# Fitting a Nanobody to the Helical Surface of ComFB

The site on ComFB, a late competence development protein from Gammaproteobacteria, posed a problem of mixed chemistry. Its largely helical surface placed leucine, valine and alanine close to acidic and other polar side chains. A binder at such a site has to cover nonpolar surface while compensating the polar groups that it pulls away from water.

Variants of a 122-residue nanobody were each compared with the incumbent, the best design up to that point. All structures and changes in binding were computed, and none was confirmed by measurement.

Target sequence: MSITDQIHNYYEHKVLEVLAEETADKGFSQDQLVDLACLALNNLPTRYYRHEVDIAFYMSAHEHEEINRRTRQAVKDAVSYLQSKV

Starting nanobody: QVQLVESGGGMVQPGGSLRLSCAASGFQFILSSMSWVRRAPGKGPEWVSTITAIAGRTYYADSVKGRFTISRDNAKNTLYLQMNSLKPEDTALYYCARNKPGSPGPYRFDYWGQGTQVTVSS

This is the structural model for those sequences.
């Protein structure tokens, strides 16, 4: 089992959730959705963990709120950037 | 509306193979992690396998490792489960499930299909 199978970035989960909401019914291609995910992730810090329980026991409500706020802004910025390329 | 439609179940002898399919619609399939869950007679739901969104990393229950292979075709919005070396204990109703968005674990689901029956007769 490789290192990449044992560590996870919590922002990946949140970006995918928020991206689905922000791009619903907007007609982005699958390639564009992947590009948007990358753009958003590259504008976010990392939050690595190994086990799901680590999130449940070590992440405060304040940190959850901040992650949600940062993620939504990064996704909105990514969508605006992609749409502004003429 | 989210729809998940399983197919490919049937009756097979021990040691045989089946391939299950799940047609997905009503959501952006590539952005969702997807799972197979099974329910054997008289038992509760048992997680079988998960494939992650986009990158397609795969995870398996110990009871099926080396015998089952999960895959996805994002262009066709279809999830697959290749089941080899089937055993009588694999007899169950197999459900396609969408993993709950934003959840870090592979065991929370927000939508399921009707299921497809797999029967492995001795």
């Amino acid at each position: 089992m490789s290192i990449t199978d044992q560590i996870h970035n919590y922002y990946e989960h949140k970006v995918l959730e928020v991206l689905a909401e922000e791009t619903a019914d907007k007609g982005f291609s699958q390639d564009q959705l992947v590009d948007l995910a990358c753009l958003a992730l590259n504008n976010l810090p990392t939050r690595y963990y190994r086990h799901e329980v680590d999130i449940a026991f070590y992440m405060s409500a304040h940190e959850h709120e901040e992650i949600n706020r940062r993620t939504r802004q990064a996704v909105k910025d990514a969508v605006s950037y992609l749409q502004s390329k003429v | 509306q989210v729809q998940l439609v399983e197919s490919g179940g049937g009756m097979v002898q021990p040691g045989g193979s089946l391939r299950l399919s799940c047609a997905a619609s009503g959501f952006q399939f590539i952005l969702s992690s997807m799972s197979w869950v099974r329910r054997a007679p008289g038992k509760g739901p048992e997680w079988v396998s998960t494939i992650t969104a986009i990158a397609g990393r795969t995870y398996y229950a110990d009871s099926v490792k080396g015998r089952f292979t999960i895959s996805r075709d994002n262009a066709k919005n279809t999830l697959y489960l290749q089941m080899n070396s089937l055993k009588p204990e694999d007899t169950a109703l197999y459900y396609c499930a969408r993993n709950k968005p934003g959840s870090p674990g592979p065991y929370r689901f927000d939508y399921w299909g009707q299921g497809t029956q797999v029967t492995v007769s001795s």

Residues are numbered sequentially along each chain, without an antibody numbering scheme. In the starting model, all three binding loops reached ComFB: CDR1 through Q28, I30 and L31, CDR2 through I54, and CDR3 through P101, P104 and G105. The backbone of framework residue N74 added a hydrogen bond to target Q30.

## 1. G105S

Binder G105, in CDR3, formed a backbone hydrogen bond to target E52. Its replacement by serine was predicted to be favorable for binding, and the variant became the incumbent.

S105 only grazed E52 in this model, so the contacts did not explain the gain. Serine allows fewer backbone conformations than glycine and may have steadied the loop.

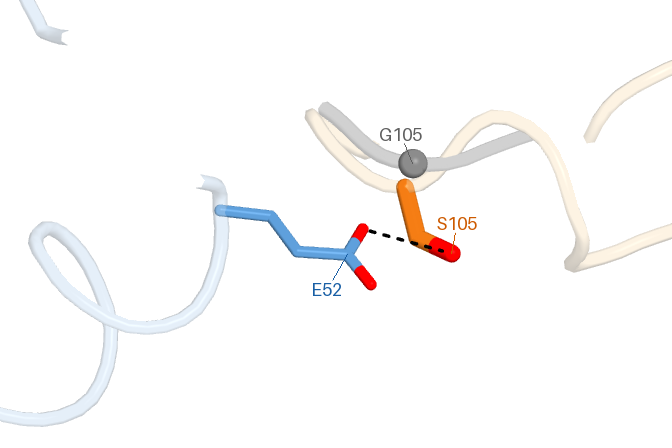
G105S beside target E52, with the old side chain in gray, the new one in orange and the target's residues in blue. In every panel, a dashed line is a polar contact in that particular model; the text goes by what most predictions agree on, which may be fewer bonds.

## 2. S32Y

Binder S32, in CDR1, had no consistent contact with the target. When tyrosine was introduced, the complex was predicted to be tighter, and S32Y was carried forward with G105S.

Y32 rested against target A20, which also touched binder L31. The broad ring probably reached a methyl group that serine was too short to cover, extending an existing nonpolar patch.

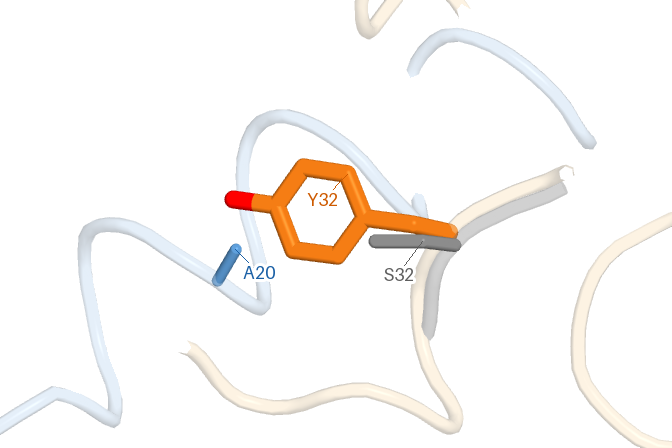
S32Y shown with target A20.

## 3. Q28V

Valine replaced CDR1 residue Q28, which had hydrogen-bonded to target T23 and to the backbone of target A20. The calculations put this variant far behind the incumbent, and glutamine stayed.

V28 made only a glancing contact with target L33. Because its short hydrocarbon side chain can neither donate nor accept a hydrogen bond, the likely cost was the loss of a polar attachment to the helix.

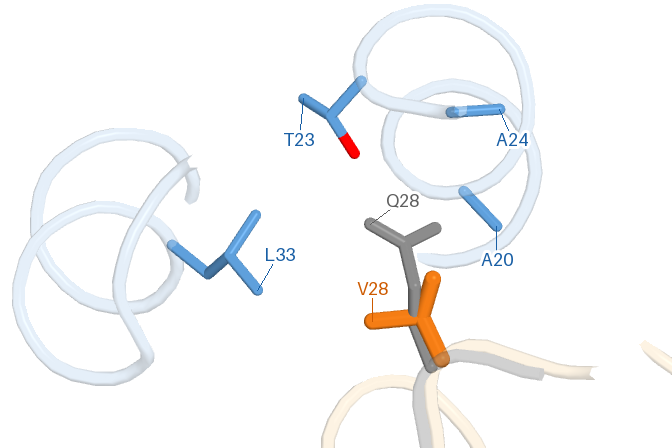
Q28V among target A20, T23, A24 and L33.

## 4. S103N

CDR3 residue S103, which brushed target H13, was changed to asparagine. Predicted binding deteriorated relative to the incumbent, and the substitution was dropped.

N103 touched H13 just as lightly, while binder P104 gained a contact with that histidine. These changes offered no clear cause for the decline, although the larger amide may have fitted the loop less comfortably.

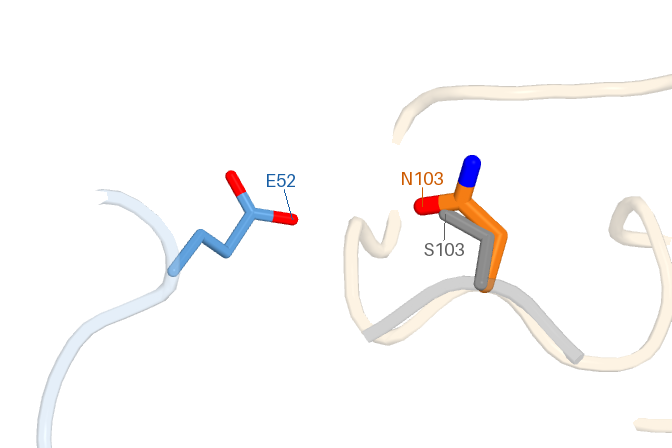
S103N shown with target E52.

## 5. R57Y

In the incumbent, CDR2 residue R57 lay against target T4, hydrogen-bonded to its side chain and backbone, and formed a salt bridge with target D5. With tyrosine at this position, computed binding was sharply down, so arginine was retained.

The variant could not be placed reliably on the target. Tyrosine lacks the positive charge and multiple hydrogen-bond donors of arginine, which plausibly made it a poor partner for this acidic region.

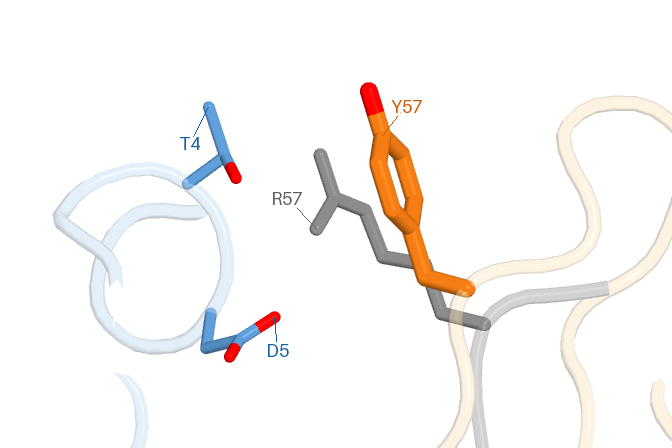
R57Y shown with target T4 and D5.

## 6. S33D

Aspartate replaced S33, a CDR1 residue with no stable partner on the target. The calculations indicated that S33D favored complex formation, and it joined G105S and S32Y in the incumbent.

D33 lightly touched target H13, and other contacts shifted. Binder Q28 lost its hydrogen bond to the target A20 backbone but met target L33, while binder I54 exchanged target V34 for E12. The carboxylate may have attracted H13, particularly if that histidine was partly protonated, though the rearrangement could also have contributed.

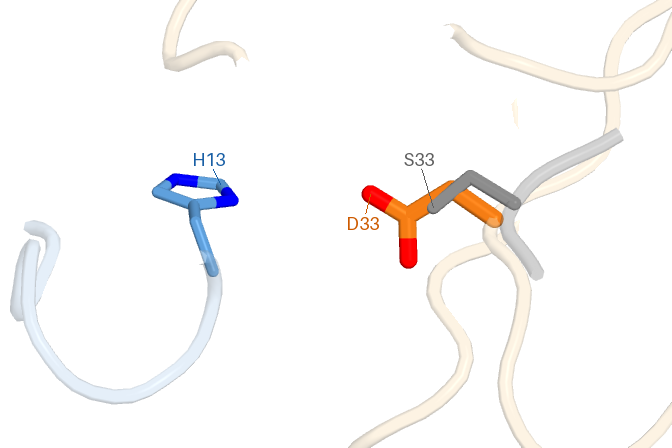
S33D beside target H13.

## 7. I54K

CDR2 residue I54, now lying against target E12 and L16, was changed to lysine. The substitution was predicted to be strongly unfavorable for binding and was not kept.

K54 stayed against E12 and formed a salt bridge with it, but left L16. In CDR3, P104 lost target Y10 and Y49, and S105 lost the hydrogen bond to target E52 that it made in the incumbent. One new charge pair apparently could not repay the lost nonpolar contact and the disturbance of another loop.

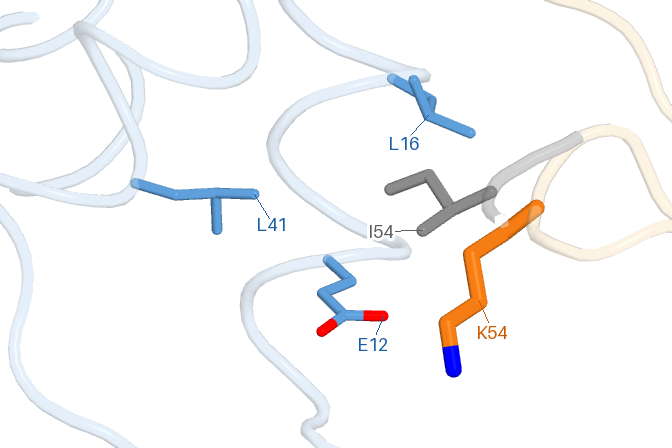
I54K among target E12, L16 and L41.

## 8. Q28F

Binder Q28 hydrogen-bonded to target T23 and leaned on target L33. When phenylalanine was introduced, the modelled complex was much weaker, and the incumbent stood.

No dependable binding geometry emerged, so new contacts could not be assigned. Like valine, phenylalanine has no amide to offer T23, and the result suggested that a larger nonpolar surface was no substitute for that group.

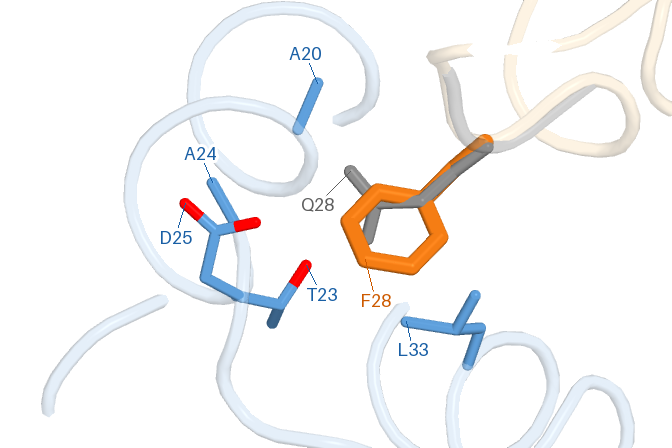
Q28F laid onto the earlier design's pose, with target A20, T23, A24, D25 and L33.

## 9. D33A

Alanine replaced binder D33, whose only contact was a light one with target H13. This variant was predicted to fall far behind the incumbent, and aspartate remained.

A33 had no persistent target contact. Binder I54 moved back from target E12 to V34, and binder R57 regained its salt bridge with target D5. Since both serine and alanine ranked below aspartate, the carboxylate seemed to matter more than its sparse contact implied, perhaps through electrostatics or the seating of CDR2.

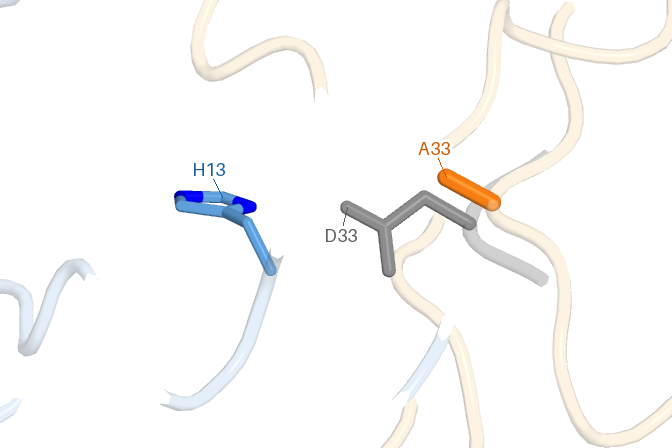
D33A beside target H13.

## 10. R57E

Binder R57, which formed a salt bridge with target E12 in this incumbent, was changed to glutamate. Predicted binding deteriorated severely, and the charge reversal was discarded.

E57 found no lasting partner, and binder I54 slipped from target E12 to V34. A carboxylate would probably be repelled by target D5 and E12. Together with the tyrosine variant, this pointed to a preference for positive charge at position 57.

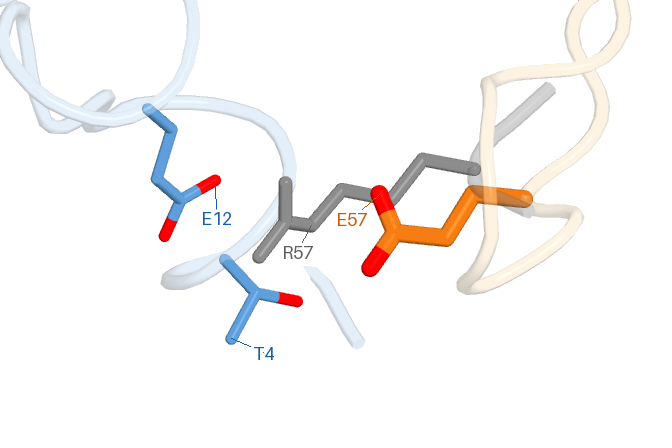
R57E shown with target T4 and E12.

## 11. P104Y

CDR3 residue P104 nestled against target Y10, Y49, E52 and I55. Tyrosine in its place brought computed binding far below that of the incumbent, which kept its proline.

Y104 still met Y10, E52 and I55 but no longer engaged Y49. The compact proline ring probably fitted this cluster more closely, and its constrained backbone may also have held the loop in a suitable shape.

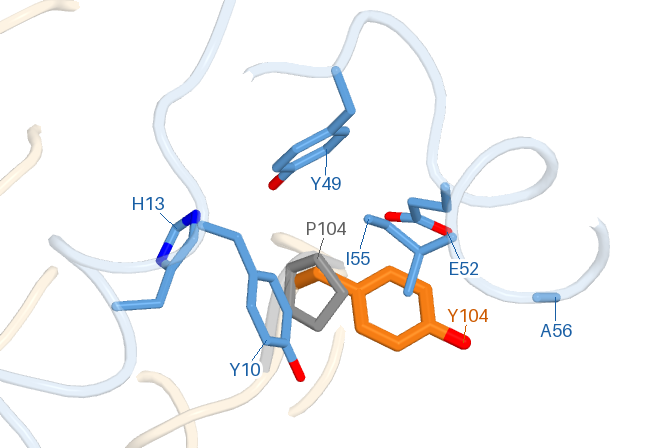
P104Y among target Y10, H13, Y49, E52, I55 and A56.

## 12. S103Y

Tyrosine replaced binder S103, which had only skimmed target H13. The calculations indicated that S103Y strongly disfavored complex formation, and serine was retained.

Y103 lay against target Y10, E52 and I55 and hydrogen-bonded to the E52 backbone, so its contacts alone did not explain the loss. Those residues already served binder P104, and reaching them may have strained the loop. Both asparagine and tyrosine were consistent with a preference for a small residue at position 103.

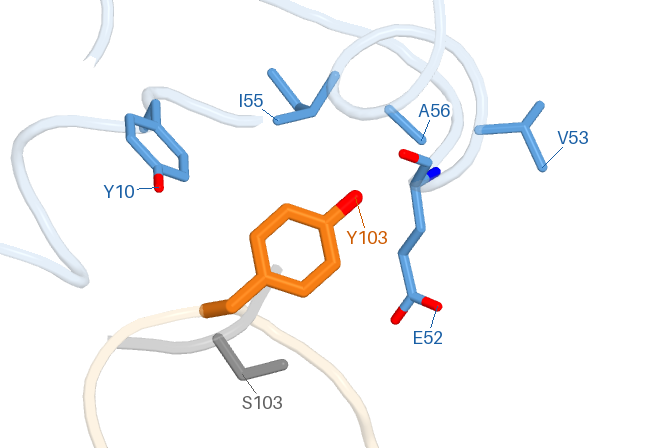
S103Y among target Y10, E52, V53, I55 and A56.

## 13. Y32L

Binder Y32, which covered target A20, was changed to leucine. This substitution was predicted to be highly unfavorable for binding, so tyrosine stayed.

L32 made no sustained contact with the target, and the hydrogen bond from binder S105 to target E52 disappeared. Hydrophobicity alone therefore seemed insufficient. Neither serine nor leucine held on to A20, suggesting that the reach and flat face of the ring were what suited this position.

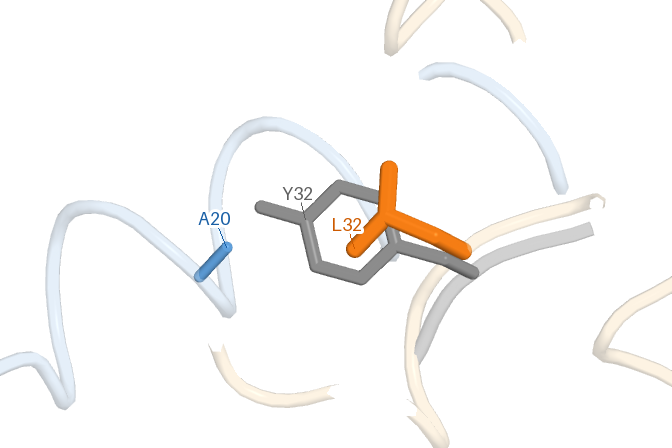
Y32L beside target A20.

## 14. P101H

CDR3 residue P101 rested on target E17. When histidine was introduced, the complex was predicted to be much weaker, and the incumbent was unchanged.

H101 kept the E17 contact and added target L16. Farther along the loop, however, P104 lost target Y10 and S105 lost its hydrogen bond to target E52. Replacing proline probably altered the path of CDR3, gaining a local contact at the expense of others.

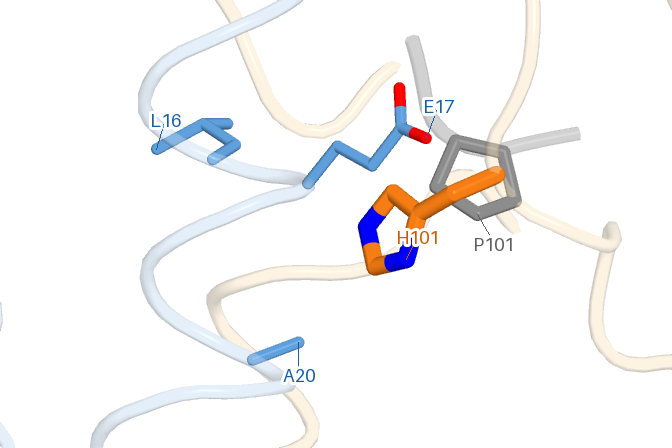
P101H among target L16, E17 and A20.

## 15. A53I

Isoleucine replaced CDR2 residue A53, which sat just within reach of target L16. The variant came out far behind the incumbent in predicted binding and was set aside.

I53 made fuller contact with L16, and binder I30 gained target L33. These additions did not account for the decline. One possibility was that a bulky, β-branched side chain could be accommodated only at some cost to the conformation of CDR2.

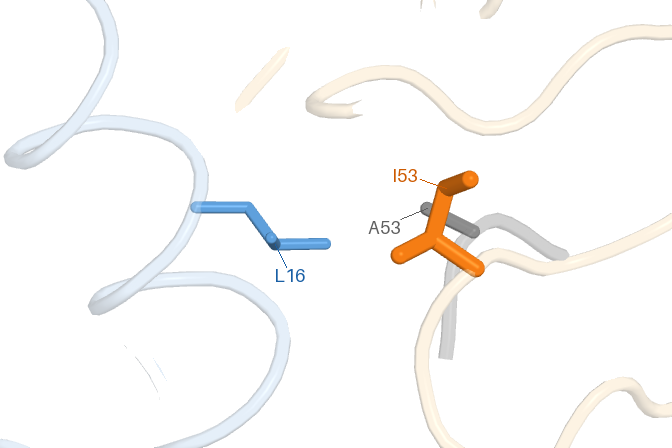
A53I beside target L16.

## 16. Q28I

Binder Q28, with its hydrogen bond to target T23 and its contact with target L33, was changed to isoleucine. Modelled binding deteriorated greatly, and glutamine was again retained.

I28 merely brushed target A20, T23, A24 and L33. Binder L31 also lost target L33, and binder I54 lost target E12. Valine, phenylalanine and isoleucine differ in size and shape, so their shared inability to hydrogen-bond to T23 was the simplest explanation for all three results.

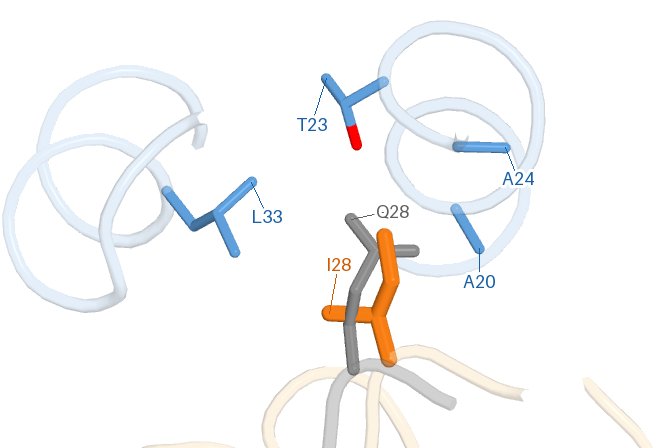
Q28I among target A20, T23, A24 and L33.

## 17. A53D

Binder A53, in marginal contact with target L16, was changed to aspartate. Computed binding was steeply down against the incumbent, and alanine remained.

The model gave no trustworthy placement for this variant. A carboxylate beside leucine would probably lose water without gaining a polar partner. As the nonpolar isoleucine had also fared poorly, small size appeared to be the useful property of alanine here.

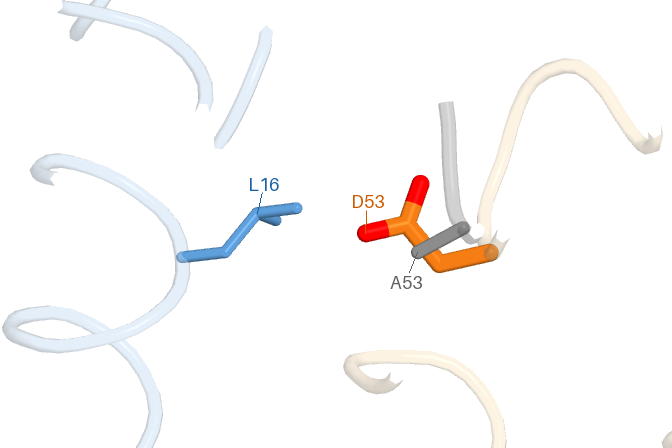
A53D beside target L16.

## The resulting design and what ComFB asks of a binder

The best design carried S32Y, S33D and G105S. Its predicted binding was far better than that of the starting nanobody, and its interface was modelled with confidence.

Final nanobody: QVQLVESGGGMVQPGGSLRLSCAASGFQFILYDMSWVRRAPGKGPEWVSTITAIAGRTYYADSVKGRFTISRDNAKNTLYLQMNSLKPEDTALYYCARNKPGSPSPYRFDYWGQGTQVTVSS

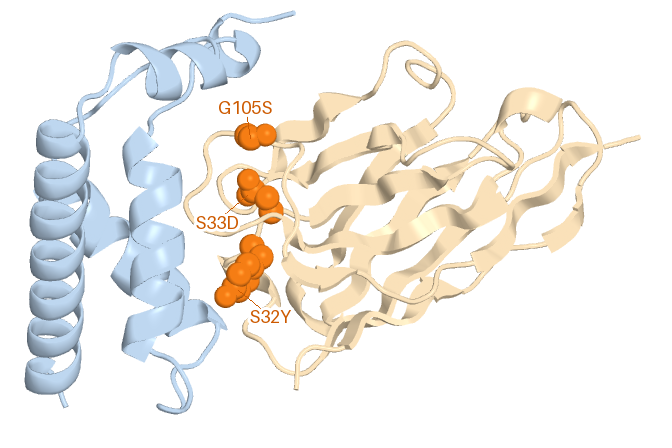
The whole final complex, with the target in pale blue, the binder in pale orange and the side chains that differ from the start as orange spheres.

In CDR1, the predictions favored nonpolar coverage flanked by polar groups. L31 covered target L19, A20 and L33, and an aromatic ring at position 32 extended the cover over A20. On either side, they favored glutamine at 28 to hydrogen-bond with target T23 and aspartate at 33 near target H13. Binder I30 and N74 engaged target Q30, although these two positions, like 31, were never varied.

In CDR2, the preferred side chains were a small alanine at 53, a nonpolar isoleucine at 54 against target E12 and L16, and a positively charged arginine at 57 paired with E12. The untested Y59 lay against target D5. In CDR3, the predictions favored proline at 101 against target E17, proline at 104 against target Y10, Y49, E52 and I55, and serines at 103 and 105, the latter hydrogen-bonded to E52.

The models argued against hydrocarbon side chains at binder position 28, larger residues at 53 or 103, lysine at 54, loss of the charge at 33 or 57, and aromatic replacements for either proline. Several such variants gained contacts while losing predicted affinity, so an added contact was a poor guide unless the fit of the whole interface was considered with it.